The target is an HdeA/HdeB family protein from Qipengyuania.

Target sequence: MNKSSFSVAALAIASIATSPLAAKESENEKSMRQIAECGYVIYQVEREGIALEYGAETWDSIVSQVSQGTGLEARPYLEMAQAKYKRMERKMGADYTFERLKKRALECNAQL

Starting nanobody: EVQLVESGGGLVQAGGSLRLSCVASGISVSTSLMAWYRQPPGNERDWVATILGGNTFYADSVKGRFTVSRDNAKNTLYLQMNSLEPEDTATYYCWDFRTNIWGQGTLVTVSS

Predicted starting complex, target first:
Amino acid sequence: MNKSSFSVAALAIASIATSPLAAKESENEKSMRQIAECGYVIYQVEREGIALEYGAETWDSIVSQVSQGTGLEARPYLEMAQAKYKRMERKMGADYTFERLKKRALECNAQL
Amino acid sequence: EVQLVESGGGLVQAGGSLRLSCVASGISVSTSLMAWYRQPPGNERDWVATILGGNTFYADSVKGRFTVSRDNAKNTLYLQMNSLEPEDTATYYCWDFRTNIWGQGTLVTVSS
Repeated sequence: MNKSSFSVAALAIASIATSPLAAKESENEKSMRQIAECGYVIYQVEREGIALEYGAETWDSIVSQVSQGTGLEARPYLEMAQAKYKRMERKMGADYTFERLKKRALECNAQL
Repeated sequence: EVQLVESGGGLVQAGGSLRLSCVASGISVSTSLMAWYRQPPGNERDWVATILGGNTFYADSVKGRFTVSRDNAKNTLYLQMNSLEPEDTATYYCWDFRTNIWGQGTLVTVSS
């Protein structure tokens, strides 16, 4: 005579609380995206041998200071920048993309 | 000669507001990376906010309460400080990246 064990699996549907409105990007997040792109394009241009008034070391320092002060990790934003220019390269080719990287790098340095 | 001159500090009750000004000469605020720092009595200088091009960054302790801006016609950087708290008591400095010049500072005292 066996007693059957009965486990009641708790229904643990974690309601994925999808906000009905996407959270607005904070000012720090918006700004980090912009300066991380600058760090990315400056690095890409500099490693191709082009001398810039402010190079990757300067922009890495700026991104690092902002990351430290705001608590935002820089890596996701750098990855977003990389993805943007990889898509551009696939669509427009390497020469076009490099000219855009150079133009953006000069715009970034003009802000300093 | 580059100079940065802060003003607008003073005594204010908690919950109050002040606007600090940093008048620049010898540089253009519109094309500079500039920042506000503060030094509480007996403590080290802490980062408050940065402006770089159209991008602004804020320390977590002031985010939502402080706003950095500039008036290019007056060559002036501003720090609007709202909902002031006693821990905001400090000497506030503006700083320019390109020249590494600091202003002389303006004292803000927030009483409870």

All structures and binding outcomes here are computer predictions, not measurements.

The first variant changes the binder from L to Y at position 33 and F to V at position 97, numbering sequentially along each chain. L33 rests against target I62 and L112 and shares a backbone hydrogen bond with Q111, while F97 lies against target Y54 and L112. The variant ranks far lower than the starting design, which remains the reference, or best design so far. No reliable complex is predicted. Tyrosine may bring a hydroxyl into a nonpolar spot, or valine may leave a gap.

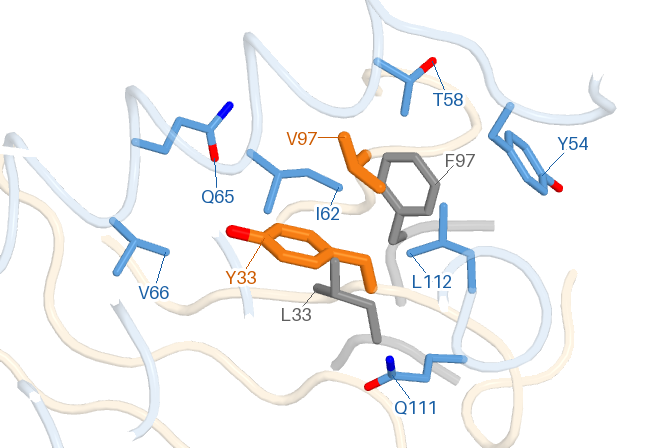
L to Y at 33 and F to V at 97 near target Y54, I62 and L112, with old side chains gray, new ones orange and target residues blue. In every panel, a dashed line is a polar contact in that particular model; the description keeps to bonds found in a majority of the models.

Next come S to N at position 32 and F to W at position 97. S32 only grazes target Q111 and L112, whereas F97 sits against target Y54 and L112. This pair ranks far higher and becomes the reference. N32 stays peripheral, W97 keeps the old contacts and adds target T58, and binder L52 now reaches target I35. The broader ring is the likelier cause, though neither replacement is tested alone.

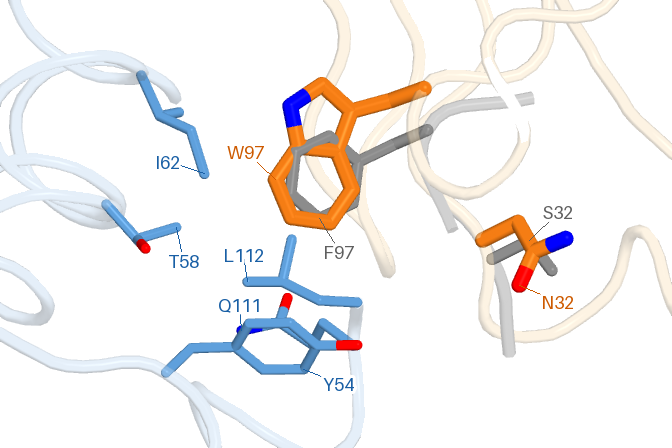
F to W at 97 and S to N at 32, with target Y54, T58, Q111 and L112.

Consider G to E at position 53 with Y to R at position 58. G53 brushes target Q111; Y58 leans on target E27 and makes a backbone hydrogen bond to N28. The result ranks far lower, with no dependable binding geometry. Glycine may provide room or flexibility that glutamate cannot, and losing the ring may add to the cost.

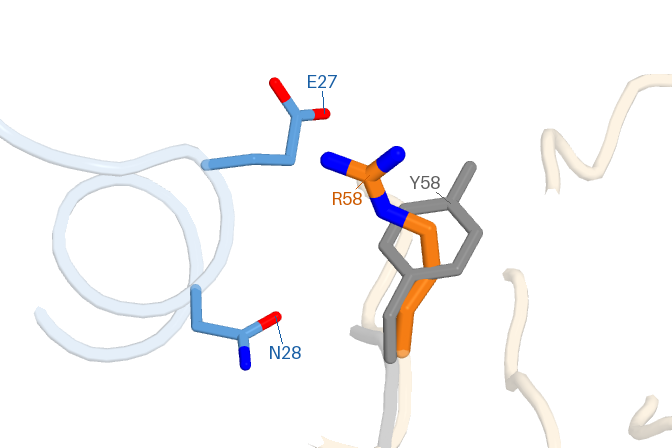
Y to R at 58, overlaid on the reference pose beside target E27 and N28.

Another variant combines N to F at position 55 with W to F at position 97. N55 touches target S31 and Q34, and W97 covers target Y54, T58 and L112. It ranks far lower and cannot be placed with confidence. Since the starting design docks with F97, suspicion falls on the bulky F55 among polar neighbors.

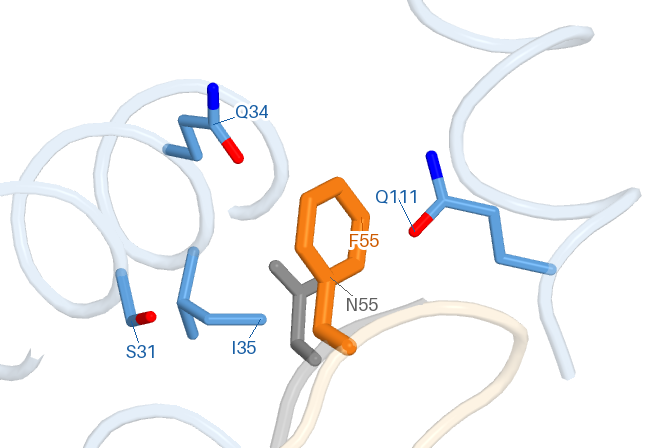
N to F at 55, with target S31, Q34, I35 and Q111.

Now take L to E at position 33 and L to S at position 52. In the reference, L33 meets target I62, and L52 nestles against target I35, Q111 and L112. The pair ranks far lower. No convincing complex emerges, plausibly because a charge and a small polar group are poor partners for this largely hydrophobic patch.

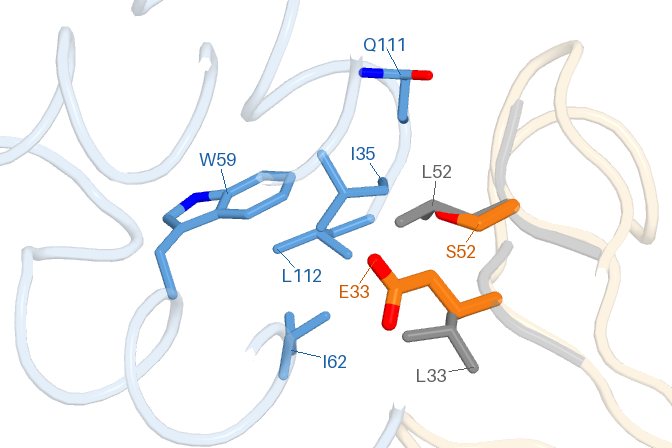
L to E at 33 and L to S at 52, overlaid on the reference pose near target I35, I62 and L112.

N to F at position 55 returns with F to I at position 57. N55 adjoins target S31 and Q34, while F57 spans target S31, M32, I35, V66 and T70. Ranking far lower, the variant has no trustworthy placement. F55 is again suspect, but isoleucine, which branches close to the backbone, may also fit badly.

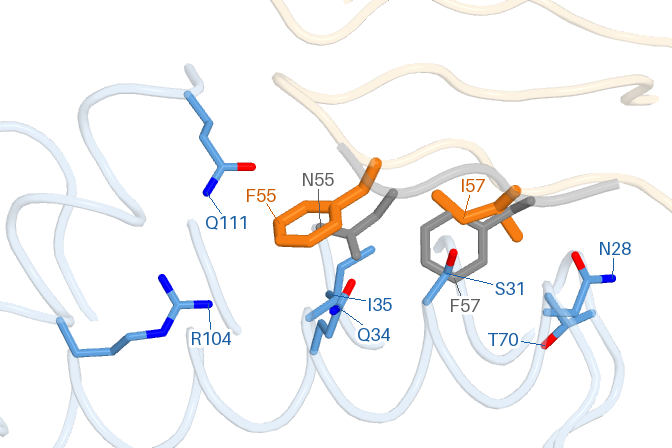
F to I at 57 and N to F at 55, with target S31, Q34, I35 and T70.

The next pair is L to F at position 52 and R to Y at position 98. L52 contacts target I35, Q111 and L112, and R98 hydrogen-bonds to the backbone of target L112. This ranks far lower, and its docking is uncertain. A rigid ring may crowd position 52. Also, L112 ends the target chain, so its carboxylate may favor a positive partner.

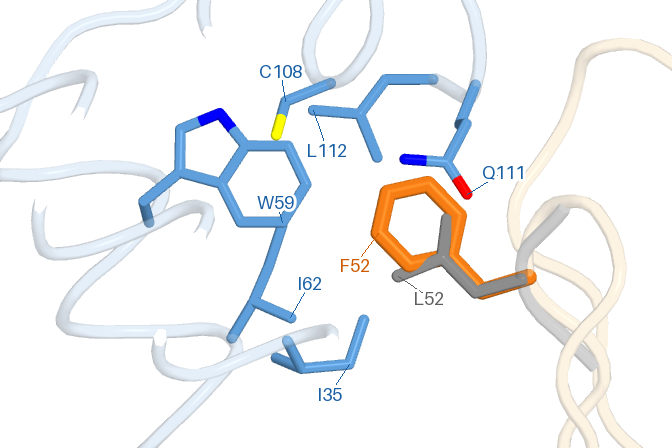
L to F at 52, overlaid on the reference pose among target I35, W59, Q111 and L112.

In the binder's CDR1 loop, T to E at position 31 accompanies N to Y at position 32. Both old residues skim target Q111 and L112, and T31 also skims A110. The variant ranks far lower, without a reliable complex. Such light contacts do not explain so large a loss.

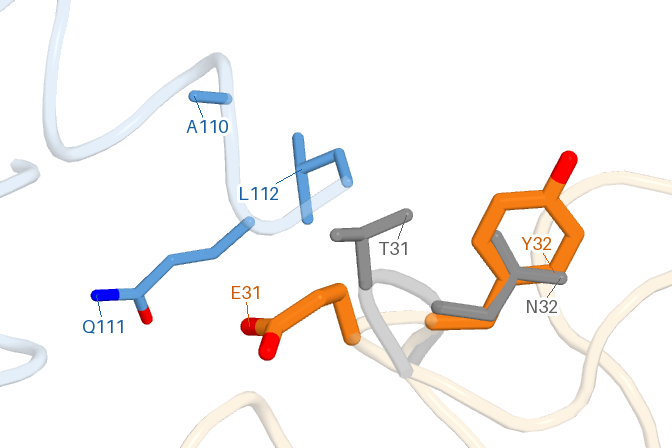
T to E at 31 and N to Y at 32, with target A110, Q111 and L112.

T to L at position 31 is then paired with L to Y at position 52. T31 lies at the fringe of target A110 to L112, while L52 presses on target I35, Q111 and L112. Here the design ranks far lower and finds no clear placement. As with phenylalanine, a ring may be the wrong shape for position 52.

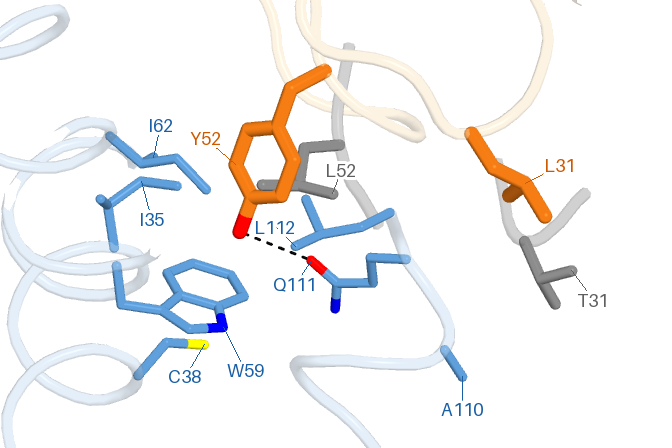
L to Y at 52 and T to L at 31, with target I35, W59, A110 and Q111.

Next are T to D at position 31, which lightly touches the target's last residues, and R to Y at position 98, which bonds to the backbone of target L112. The variant ranks far lower. D31 settles against target Q111, but Y98 loses the hydrogen bond and only grazes target Y54, while binder W97 loses its packing there. These losses in CDR3 probably matter, and aspartate may also be repelled by the target's terminus.

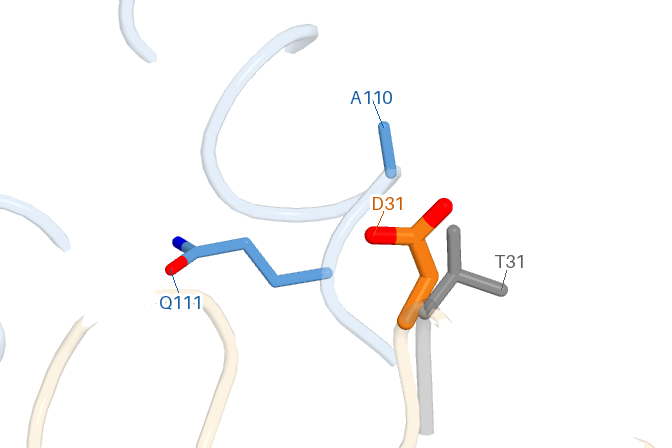
T to D at 31, with target A110 and Q111.

Now consider F to L at position 57 and R to K at position 98. F57 lies across target S31, M32, I35, V66 and T70, and R98 holds the backbone of target L112. This combination ranks higher and is carried forward as the reference. K98 preserves the charge and hydrogen bond, while L57 retains only target S31, V66 and T70. Leucine may sit more comfortably against the helices, but the contacts alone do not explain the gain.

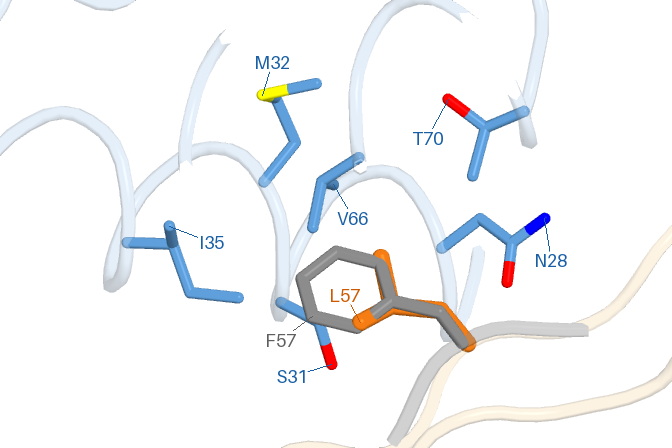
F to L at 57, with target S31, M32, I35, V66 and T70.

On this background come L to H at position 52 and N to T at position 55. L52 now touches target I35, W59 and Q111, and N55 touches target S31, Q34 and I35. The pair ranks far lower, leaving the complex unresolved. Histidine may be too polar for its neighbors, and threonine lacks the reach of asparagine's amide.

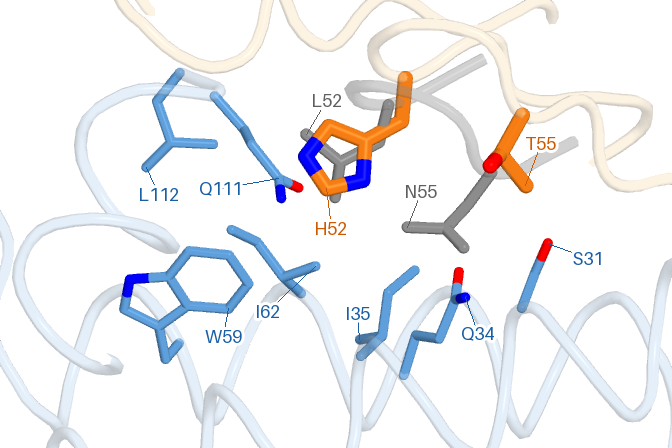
L to H at 52 and N to T at 55, with target S31, I35, W59 and Q111.

Another variant carries T to S at position 56 and Y to R at position 58. T56 hydrogen-bonds to target E27 and Y58 rests against it; they also make backbone hydrogen bonds to target S31 and N28, respectively. It ranks lower. Those bonds survive, R58 forms a salt bridge with target E27, and binder W97 gains target I62, but binder N55 loses target I35. An exposed salt bridge may not repay the removal of a ring and a methyl group.

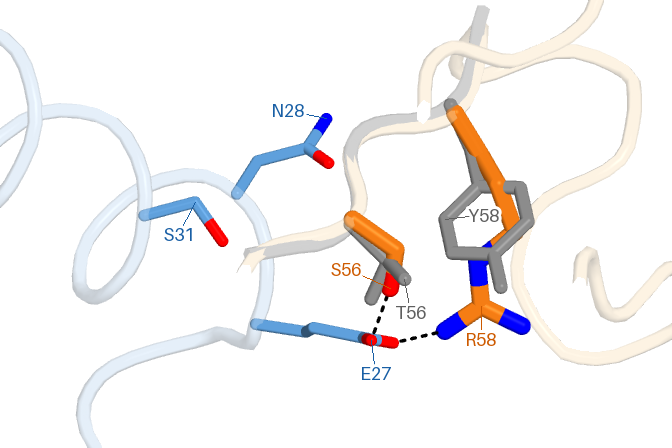
T to S at 56 and Y to R at 58, with target E27, N28 and S31.

Take N to S at position 32 with K to D at position 98. In this reference, N32 shares a backbone hydrogen bond with target Q111, and K98 bonds to the backbone of target L112. The result ranks far lower. Both bonds disappear: S32 merely brushes target Q111 and L112, and D98 target Y54. Binder W97 also loses target L112. Charge reversal near the target's terminus is a plausible cause, although the serine may contribute.

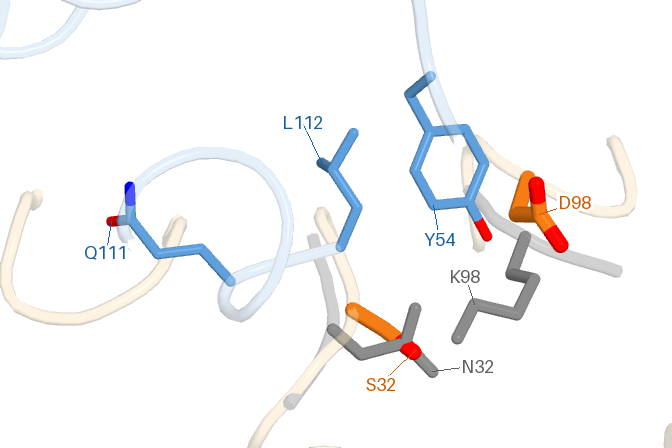
N to S at 32 and K to D at 98, with target Y54, Q111 and L112.

N to M at position 55 comes with L to I at position 57. N55 meets target S31, Q34 and I35, and L57 meets target S31, V66 and T70. This variant ranks far lower, with no credible docking. It repeats two earlier suspects, loss of the amide and branching near the backbone, without separating them.

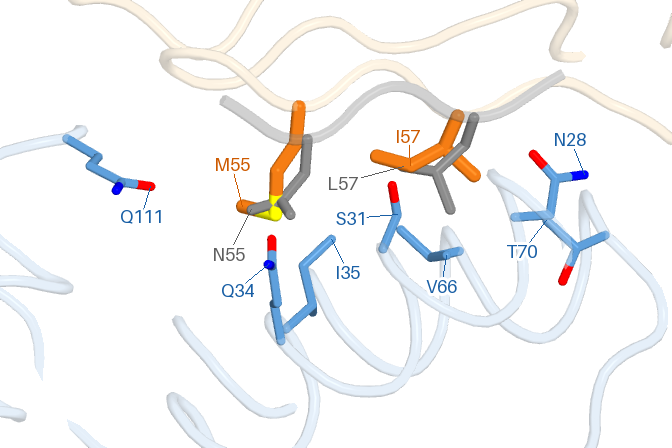
L to I at 57 and N to M at 55, with target S31, Q34, I35 and V66.

Next, L to P at position 52 joins N to Y at position 55. Both old residues touch target I35, with L52 also on target W59 and Q111, and N55 on target S31 and Q34. The design ranks far lower and has no settled placement. Proline may distort CDR2, and tyrosine may be too large for its site.

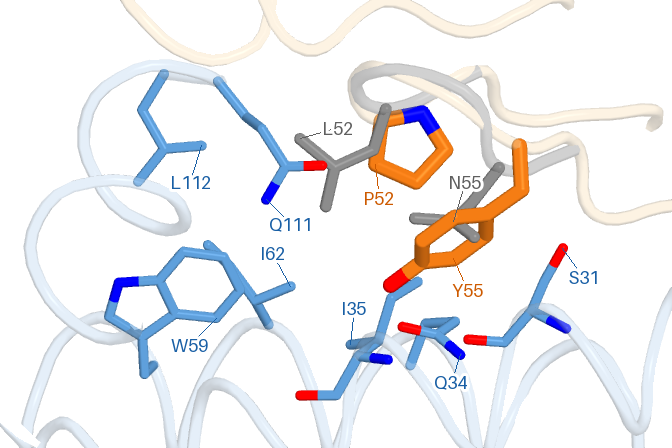
N to Y at 55 and L to P at 52, overlaid on the reference pose near target Q34, I35, W59 and Q111.

Consider S to T at position 28 and L to F at position 33. S28 has no lasting contact with the target, and L33 rests on target I62. The variant ranks higher and becomes the reference. T28 still makes no steady contact, while F33 spans target I62 and L112, suggesting that the ring supplies the gain by filling nonpolar space. Nearby, binder L52 trades target W59 for L112, binder N55 hydrogen-bonds to target Q111, and binder L57 reaches target N28.

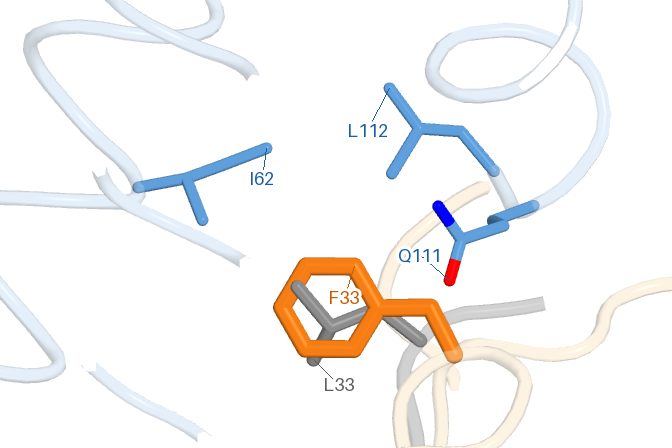
L to F at 33, with target I62, Q111 and L112.

L to S at position 57 is paired with Y to W at position 58. L57 lies against target N28, S31 and V66; Y58 rests on target E27 and makes a backbone hydrogen bond to N28. The pair ranks far lower. W58 keeps that bond and adds one to target E27, but S57 scarcely reaches the surface. Binder N55 gains target Q34 while losing I35 and its bond to Q111. Lost packing at position 57 probably outweighs the new contacts.

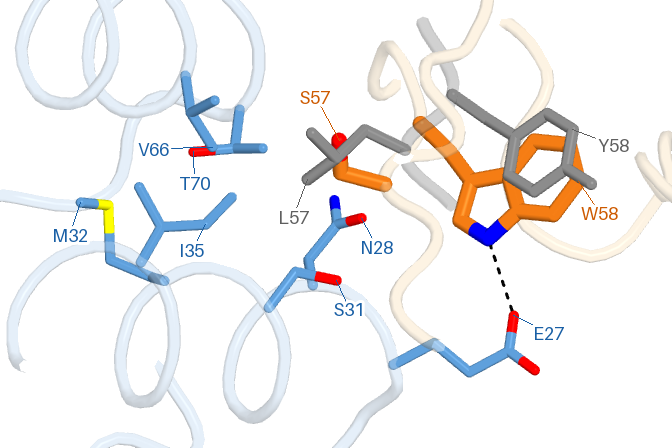
L to S at 57 and Y to W at 58, with target E27, N28, S31 and V66.

The best design overall carries T28, N32, F33, L57, W97 and K98. It ranks far higher than the start, and its interface is predicted with confidence.

Final sequence: EVQLVESGGGLVQAGGSLRLSCVASGITVSTNFMAWYRQPPGNERDWVATILGGNTLYADSVKGRFTVSRDNAKNTLYLQMNSLEPEDTATYYCWDWKTNIWGQGTLVTVSS

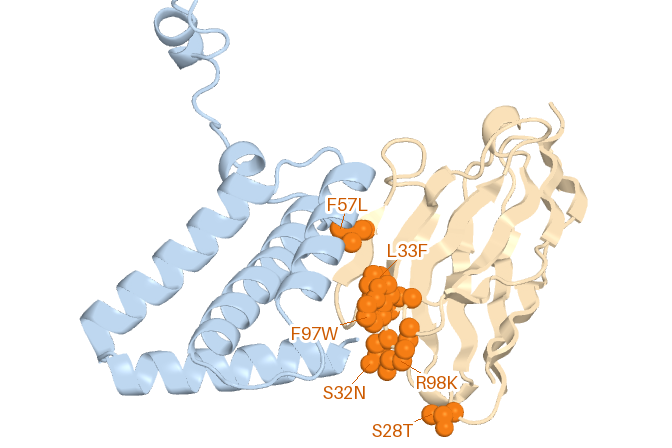
The final complex, with the target pale blue, the binder pale orange and side chains that differ from the start as orange spheres.

Because replacements come in pairs, preferences at single positions are inferences. The predictions favor hydrophobic side chains gathered around target L112: phenylalanine at binder position 33 reaching target I62, leucine at 52 reaching target I35, and tryptophan at 97 covering target Y54 and T58. They also favor lysine or arginine at 98, hydrogen-bonded to the end of the target chain.

Along the target's helices, the favored binder has asparagine at 55 between target S31, I35 and Q111, leucine at 57 against target V66, and T56 and Y58 engaging target E27. Framework W47, never varied, rests on target G69 and T70. The predictions argue against replacing binder L52 or N55, and against acidic residues at 31, 33 or 98, tyrosine at 33 or 98, smaller side chains at 97, and serine or isoleucine at 57.